# Designing a nanobody against a Eucalyptus S-protein homolog

The target is an S-protein homolog from Eucalyptus.

Target sequence: MGKVTVLINNRLGGDAILRVHCKSKNNDLGVHDIKESWSFSFTPKFFGGTLFFCSFSWPGRFEWFDIYKEKRDVRFCEQCIWKISPKGPCRLSDSAEFDVCYPWNPKPPM

Starting nanobody, numbered sequentially along the chain: EVQLVESGGGVVQPGGSLRLSCVASRITYILQNVAWYRQTPGNQRDWLATISRTGETFYADSVKGRFTVSRDNAKNTVYLQMNSLRPEDTALYYCRDQKIKYWGQGTLVTVSS

Folding the sequences together gives this model.
């Protein structure tokens, strides 16, 4: 399995800072206050089903999304480029559009 | 078979600049989303930057602010402008088009004091 990079782009609008906190089973990537973008890299486990779940917060909002889920993503991106807007996350596809979009998670991880 | 061809590598001192070029081996192939990677011996390739078919750009944190990806559609060429080069930027550099699964030979960049 090759290295995967996840890039999170802040598209909230205005000058809003996007606060992101991502974790996997074994790694806490810490809190990042994102003006424009932030990225991280990992090598997916062949048998492990890699998952990175994240909180996304900005003034008046707190949301959850699984920014990388191996079953969903491994066949579609080695560089998984996401735009985060209030409507939800969208990923760059082979069409050169950010047209692979998901709703925010309905429940916080707990 | 269509391949990507990297060029523009060379030897440069720390703080210097280089511009890399990426073209297709066949003039009829129009570059789509193009990404730049680099590789040091014994390591996996690291993603650096992507430019979409429509010209939007994305950068890994390690090169943000120092590298600029651009495209000239009239010449069907993608560029990587590398500024403020450091010894740790020494690597073999590759471009990759979304539809071309093979890696080219790459172009070597050496940053040495």
């Amino acid at each position: 399995m090759g290295k995967v990079t996840v890039l999170i782009n802040n598209r909230l609008g205005g000058d809003a800072i996007l606060r992101v906190h991502c974790k996997s089973k074994n790694n806490d990537l810490g809190v990042h206050d994102i003006k424009e973008s932030w990225s991280f890299s990992f090598t997916p486990k062949f048998f492990g089903g890699t998952l990175f779940f994240c909180s996304f917060s900005w003034p008046g909002r707190f949301e959850w999304f699984d920014i990388y889920k191996e079953k969903r993503d491994v066949r579609f991106c080695e560089q998984c480029i996401w735009k985060i807007s209030p409507k939800g996350p969208c990923r760059l596809s082979d069409s050169a559009e950010f047209d692979v979009c998901y709703p925010w998670n309905p429940k916080p991880p707990m | 078979e269509v391949q990507l061809v990297e060029s523009g590598g060379g030897v440069v001192q720390p703080g210097g600049s280089l511009r890399l070029s990426c073209v297709a081996s066949r003039i009829t192939y129009i570059l789509q989303n193009v990404a730049w990677y680099r590789q040091t011996p014994g390591n996996q390739r690291d993603w650096l930057a992507t430019i979409s078919r429509t010209g939007e750009t994305f950068y890994a944190d390690s090169v943000k602010g120092r590298f600029t990806v651009s495209r000239d559609n009239a010449k069907n060429t993608v560029y990587l402008q590398m500024n403020s080069l450091r010894p740790e930027d020494t690597a073999l550099y590759y471009c990759r088009d979304q539809k071309i699964k093979y890696w080219g030979q790459g172009t070597l960049v050496t940053v040495s004091s």

All structures and binding outcomes here are computed predictions, not experimental measurements.

## Mutant 1

Problem: Are the binder changes Arg53Lys and Phe58Ile worth keeping?

Solution: No, predicted binding falls far below the baseline, which is the starting nanobody. In CDR2, Arg53 hydrogen-bonds to the target's Ser95 backbone and rests against Ala96, while the binder's Phe58 covers target Leu7, Asn9, Ile81 and Phe98. The mutant has no reliable modelled placement. Isoleucine may cover that patch less well than a flat ring, but either change could be responsible.

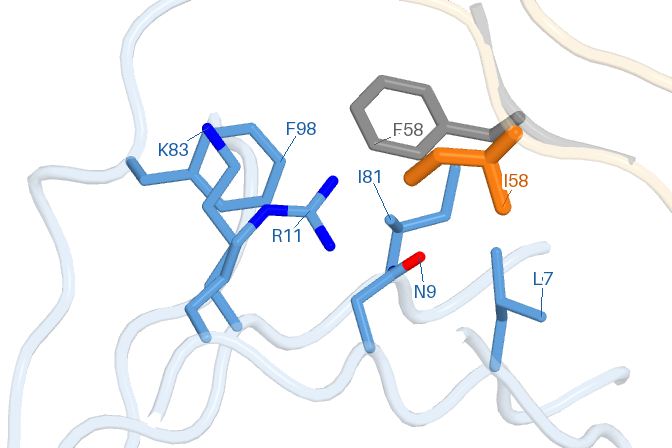
Phe58Ile overlaid on the baseline pose, with the old side chain gray, the new one orange and target residues, including Leu7, Ile81 and Phe98, blue. These views use one predicted model apiece and draw its polar contacts as dashes; the text follows the consensus of the predictions, so the two can differ.

## Mutant 2

Problem: How does Gln32Lys affect the thermodynamic favorability of binding?

Solution: It is predicted to stay about the same. Neither side chain at this CDR1 position holds a lasting target contact. The binder's Lys99 gains a salt bridge to target Asp94 without evident benefit, and the baseline stands.

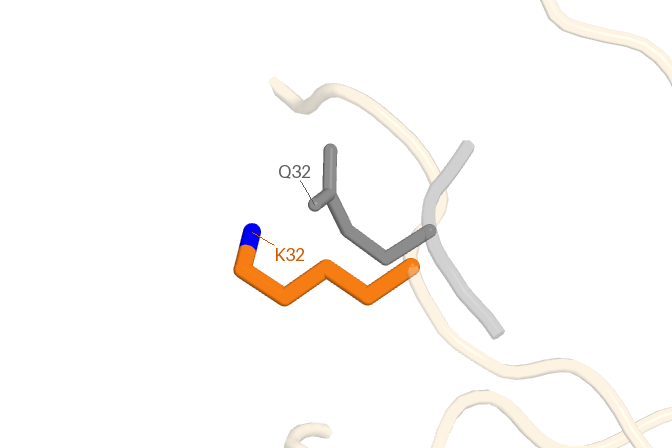
Gln32Lys, with no target residue near enough to draw.

## Mutant 3

Problem: Is a binder with Thr50Ser and Thr54Asn at least as good as the baseline?

Solution: No, its predicted binding falls far short. In CDR2, Thr50 hydrogen-bonds to target Gln79 and packs against Ile81, whereas the binder's Thr54 only grazes target Ala96. Serine keeps the hydroxyl but lacks a methyl group, so lost packing is plausible, although this double mutant yields no dependable pose to check.

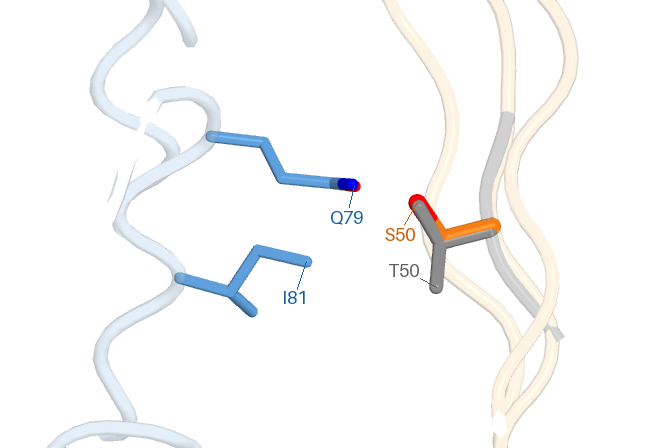
Thr50Ser overlaid on the baseline pose beside target Gln79 and Ile81.

## Mutant 4

Problem: How do Glu56Ile and Phe58Val alter the interaction with the target?

Solution: The modelled interaction is greatly diminished. Glu56, in CDR2, forms salt bridges with target Arg11 and Lys83, which isoleucine cannot do, and valine offers much less surface than the Phe58 ring. Either loss could explain why no convincing complex emerges.

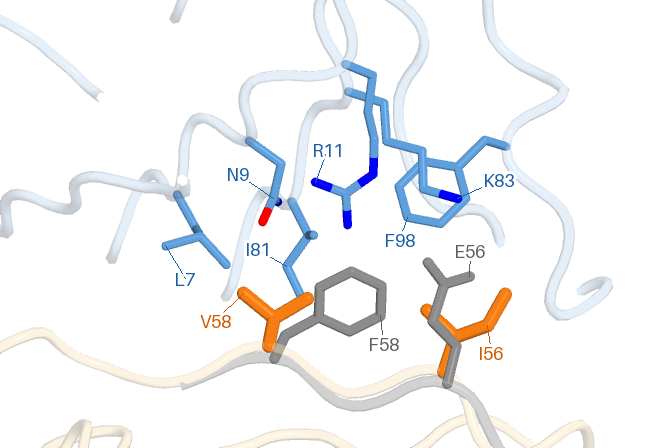
Glu56Ile and Phe58Val overlaid on the baseline pose near target Arg11, Ile81 and Lys83.

## Mutant 5

Problem: Are Arg53Trp and Tyr59Trp good or bad news for binding?

Solution: Bad news: predicted binding weakens. Trp53 still lies against target Ala96 but loses arginine's hydrogen bond to the Ser95 backbone. The binder's Trp59, also in CDR2, merely brushes target Leu7, as tyrosine does, and Ser39. The added bulk apparently buys little packing.

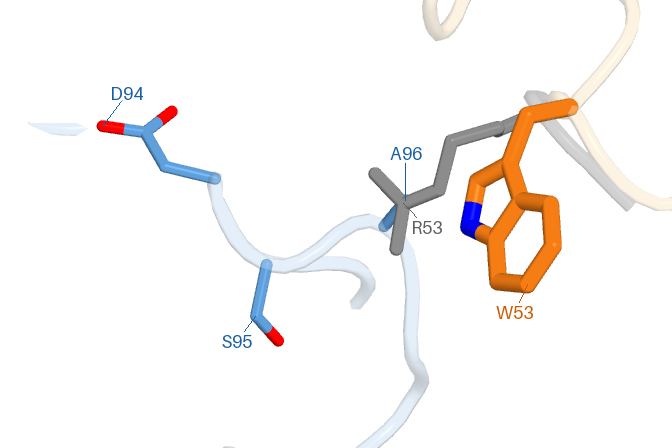
Arg53Trp beside target Asp94, Ser95 and Ala96.

## Mutant 6

Problem: Would Thr50Gln and Glu56Trp disrupt or enhance binding?

Solution: They are predicted to disrupt it. Gln50 gives up threonine's hydrogen bond to target Gln79 and close packing against Ile81, perhaps because it is too long. Trp56 trades the binder's salt bridges to target Arg11 and Lys83 for a glancing contact with Arg11.

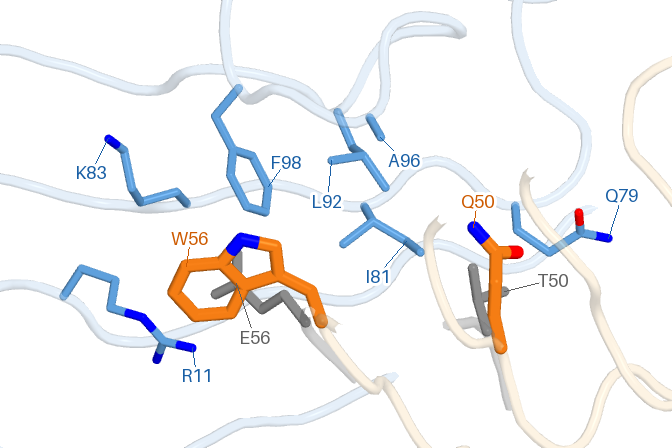
Thr50Gln and Glu56Trp with target Arg11, Gln79, Ile81 and Lys83.

## Mutant 7

Problem: Are Ser52Ile and Gln98Met worth adopting?

Solution: Yes, predicted binding improves, and both enter the baseline. In CDR2, Ser52 has no stable partner, whereas Ile52 packs against target Leu92. In CDR3, Met98 stays against target Asp94 but loses glutamine's hydrogen bond to its backbone. The new hydrophobic pairing is a plausible source of the gain, though neither change is tested alone.

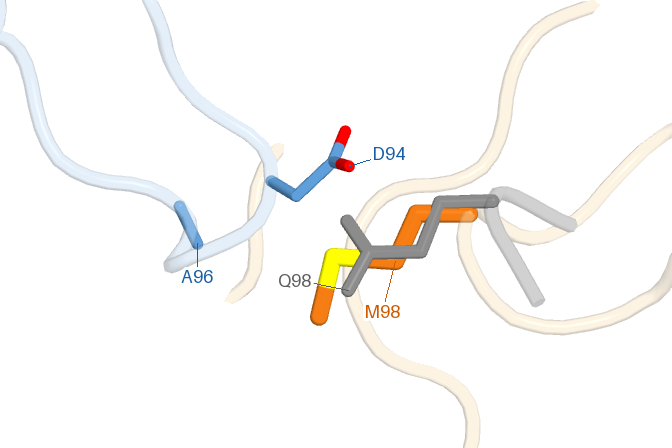
Gln98Met beside target Asp94 and Ala96.

## Mutant 8

Problem: What do Thr28Asn and Arg53Lys do to the favorability of binding?

Solution: It is predicted to rise, so both are carried forward. Position 28, in CDR1, makes no persistent contact either way. In the baseline, Arg53 now only skims target Ser95 and Ala96; lysine restores the backbone hydrogen bond and the packing. The binder's Ile52 also reaches Ala96. Lysine may fit this loop better, which points suspicion toward Phe58Ile in mutant 1.

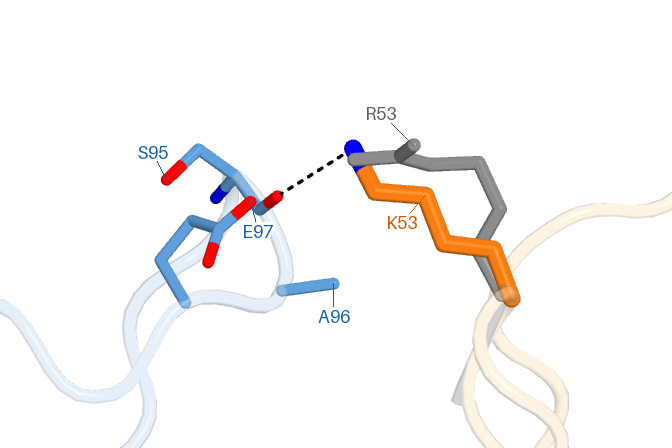
Arg53Lys beside target Ser95, Ala96 and Glu97.

## Mutant 9

Problem: Does Ile52Phe clear the bar set by the baseline?

Solution: No, computed binding is far worse. The ring keeps contact with target Leu92 but exchanges Ala96 for Phe98. Meanwhile, the binder's Asn33 leaves target Ala96, and framework Trp47 loses its hydrogen bond to target Gln79 and its packing against Ile81. Phenylalanine seems too bulky here, unsettling neighboring contacts.

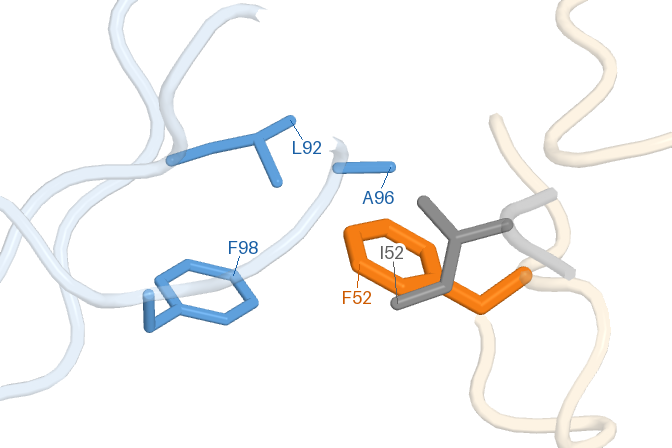
Ile52Phe among target Leu92, Ala96 and Phe98.

## Mutant 10

Problem: How does the interaction respond to Asn33Met and Glu56Tyr?

Solution: It is predicted to diminish. In CDR1, Met33 keeps asparagine's contact with target Ala96 and adds Leu92. However, the binder's Tyr56 finds no steady partner, and Lys53 loses its hydrogen bond. Giving up the Glu56 salt bridges probably outweighs the extra packing.

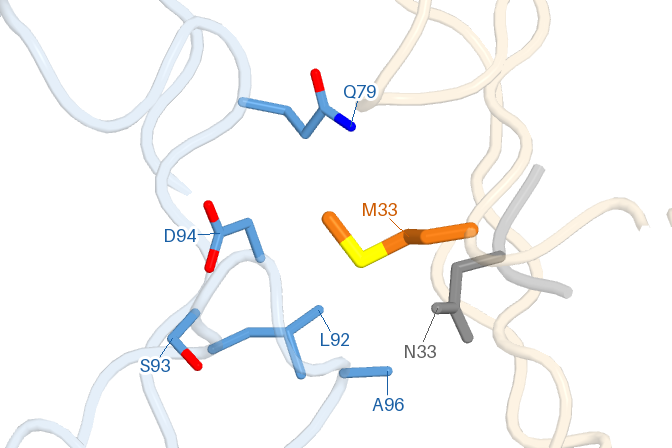
Asn33Met near target Leu92 and Ala96.

## Mutant 11

Problem: What news do Ile52Val and Arg96Tyr bring for binding?

Solution: Bad news, as predicted binding declines. The shorter Val52 reaches target Leu92 but no longer Ala96. In CDR3, Tyr96 forfeits arginine's salt bridge to target Glu78. A new bridge from the binder's Lys101 to target Asp94 apparently cannot compensate.

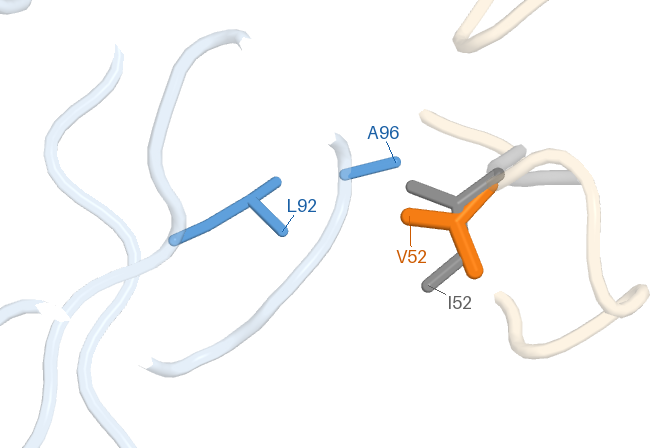
Ile52Val beside target Leu92 and Ala96.

## Mutant 12

Problem: Would Glu56Trp and Phe58Trp strengthen or disturb binding?

Solution: They are expected to disturb it severely, and the mutant cannot be placed reliably. Trp56 has no charge to offer target Arg11 and Lys83. Trp58 remains aromatic but may be too large for the patch around target Leu7 and Ile81. Their effects cannot be separated.

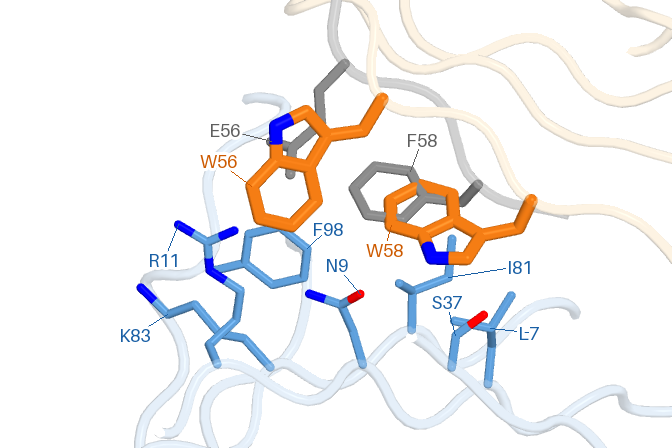
Glu56Trp and Phe58Trp overlaid on the baseline pose near target Leu7, Arg11, Ile81 and Lys83.

## Mutant 13

Problem: Does a binder with Glu56Lys and Tyr59Asn at least match the baseline?

Solution: No, predicted binding drops sharply. Lys56 replaces the salt bridges with a positive charge close to target Arg11. The binder's position 59 only grazes target Leu7 with either side chain, so lost attraction and added repulsion at 56 are the likelier cause.

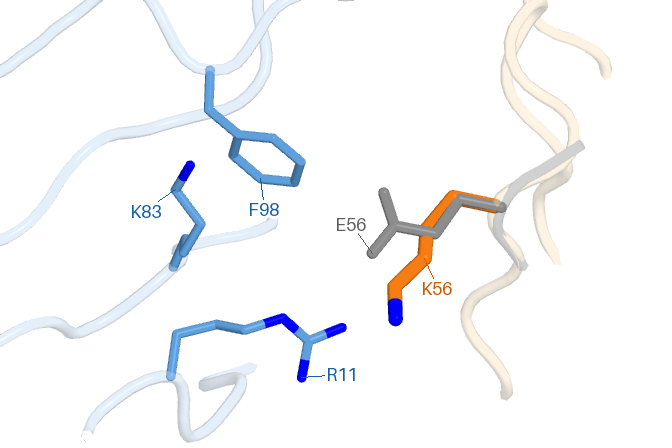
Glu56Lys near target Arg11, Lys83 and Phe98.

## Mutant 14

Problem: How does Lys53Gln alter the interaction?

Solution: It leaves the predicted strength essentially unaltered, and the baseline keeps lysine. Gln53 loses the hydrogen bond to target Ser95 and the firm contact with Ala96. These contacts therefore seem to contribute little, a caution against crediting them for mutant 8 or blaming the lost hydrogen bond for mutant 5.

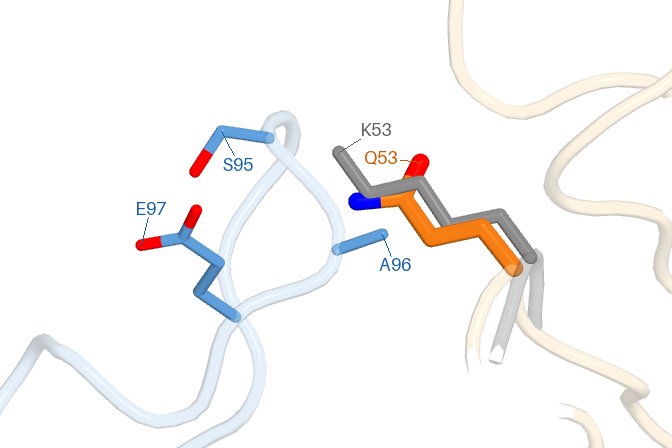
Lys53Gln beside target Ser95, Ala96 and Glu97.

## Mutant 15

Problem: Is Ala35Glu worth keeping?

Solution: Yes, predicted binding improves, and it joins the baseline. Ala35, in CDR1, scarcely reaches target Gln79, while the longer glutamate can accept a hydrogen bond from its amide. The binder's Tyr37 also regains a bond to Gln79, as Trp47 and Thr50 lose theirs, and its Met98 settles against target Ala96. The benefit may reflect this whole rearrangement.

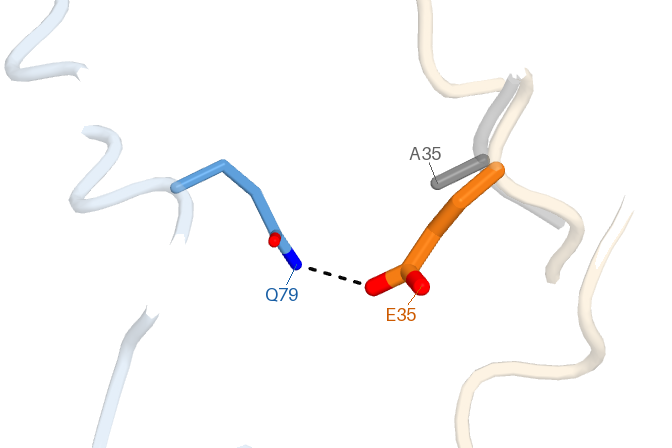
Ala35Glu beside target Gln79.

## Mutant 16

Problem: How is the favorability of binding affected by Phe58Tyr and Arg96Glu?

Solution: It is computed to go down. Tyr58 preserves the ring's contacts with target Leu7, Asn9, Ile81 and Phe98. The binder's Glu96 loses the salt bridge to target Glu78, and framework Gln44 loses contacts with target Lys3 and Thr43. Charge reversal is the likelier culprit, consistent with mutant 11.

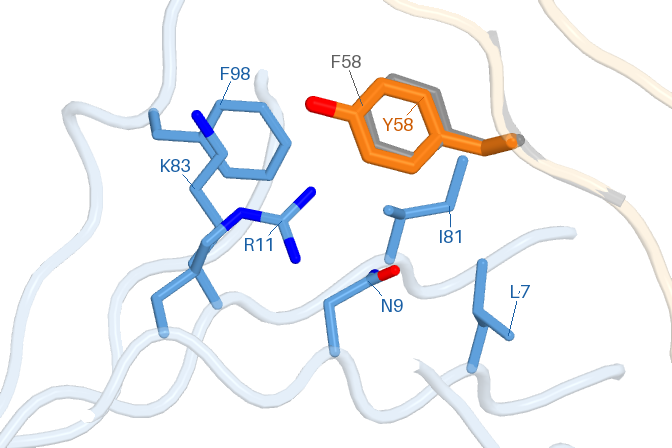
Phe58Tyr against target Leu7, Asn9, Ile81 and Phe98.

## Mutant 17

Problem: Do Glu56Asp and Phe58Ile together measure up to the baseline?

Solution: No, they are predicted to bind far less well, with no trustworthy pose. Asp56 keeps the charge but may be too short for glutamate's bridge to target Lys83. Ile58 again removes the ring from the patch around target Ile81, echoing mutants 1 and 4.

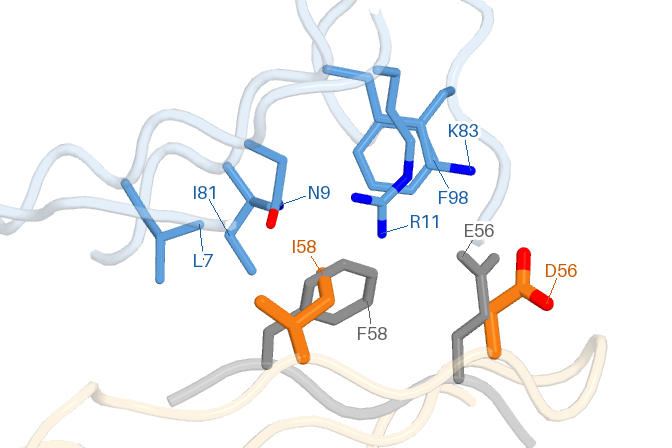
Glu56Asp and Phe58Ile overlaid on the baseline pose near target Leu7, Ile81 and Lys83.

## Mutant 18

Problem: Would Glu35Asp help or hinder binding?

Solution: Neither; predicted binding looks undisturbed, and glutamate stays. Asp35 still hydrogen-bonds to target Gln79, suggesting that either acid serves. The binder's Phe58 gains contact with target Lys83, while its Met98 leaves target Ala96.

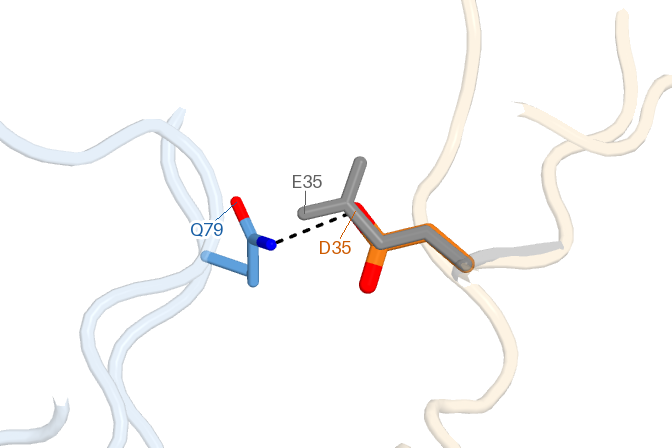
Glu35Asp beside target Gln79.

## What this target wants from a binder

The best design is mutant 15, carrying Thr28Asn, Ala35Glu, Ser52Ile, Arg53Lys and Gln98Met. It is predicted to bind far better than the start, with a confidently modelled interface.

Final sequence: EVQLVESGGGVVQPGGSLRLSCVASRINYILQNVEWYRQTPGNQRDWLATIIKTGETFYADSVKGRFTVSRDNAKNTVYLQMNSLRPEDTALYYCRDMKIKYWGQGTLVTVSS

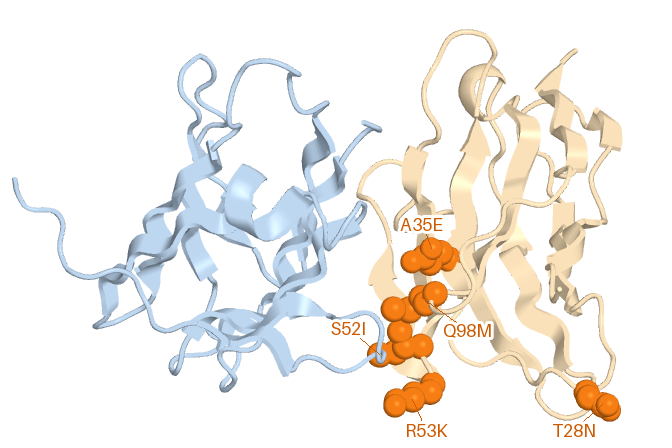
The final complex, with the target pale blue, the binder pale orange and side chains that differ from the start as orange spheres.

The predictions favor a phenylalanine-sized ring at binder position 58, over target Leu7, Asn9, Ile81 and Phe98, and isoleucine at 52, against target Leu92 and Ala96. They favor complementary charges, with Glu56 facing target Lys83 near Arg11, and Arg96 facing target Glu78. Around target Gln79, they prefer an acid at 35 and probably threonine at 50. Position 53 accepts lysine or glutamine, and Met98 adds packing against target Leu92 and Ala96. Framework residues Tyr37, Gln44, Asp46, Trp47, Asp61 and Lys64 supply much of the remaining interface, though no mutant tests them.

The predictions argue against a bulky ring at 52, smaller aliphatic residues at 58, and removing or reversing the charge at 56 or 96. The lessons for 50, 56, 58 and 96 rest on paired changes, so they are less certain than those from single changes.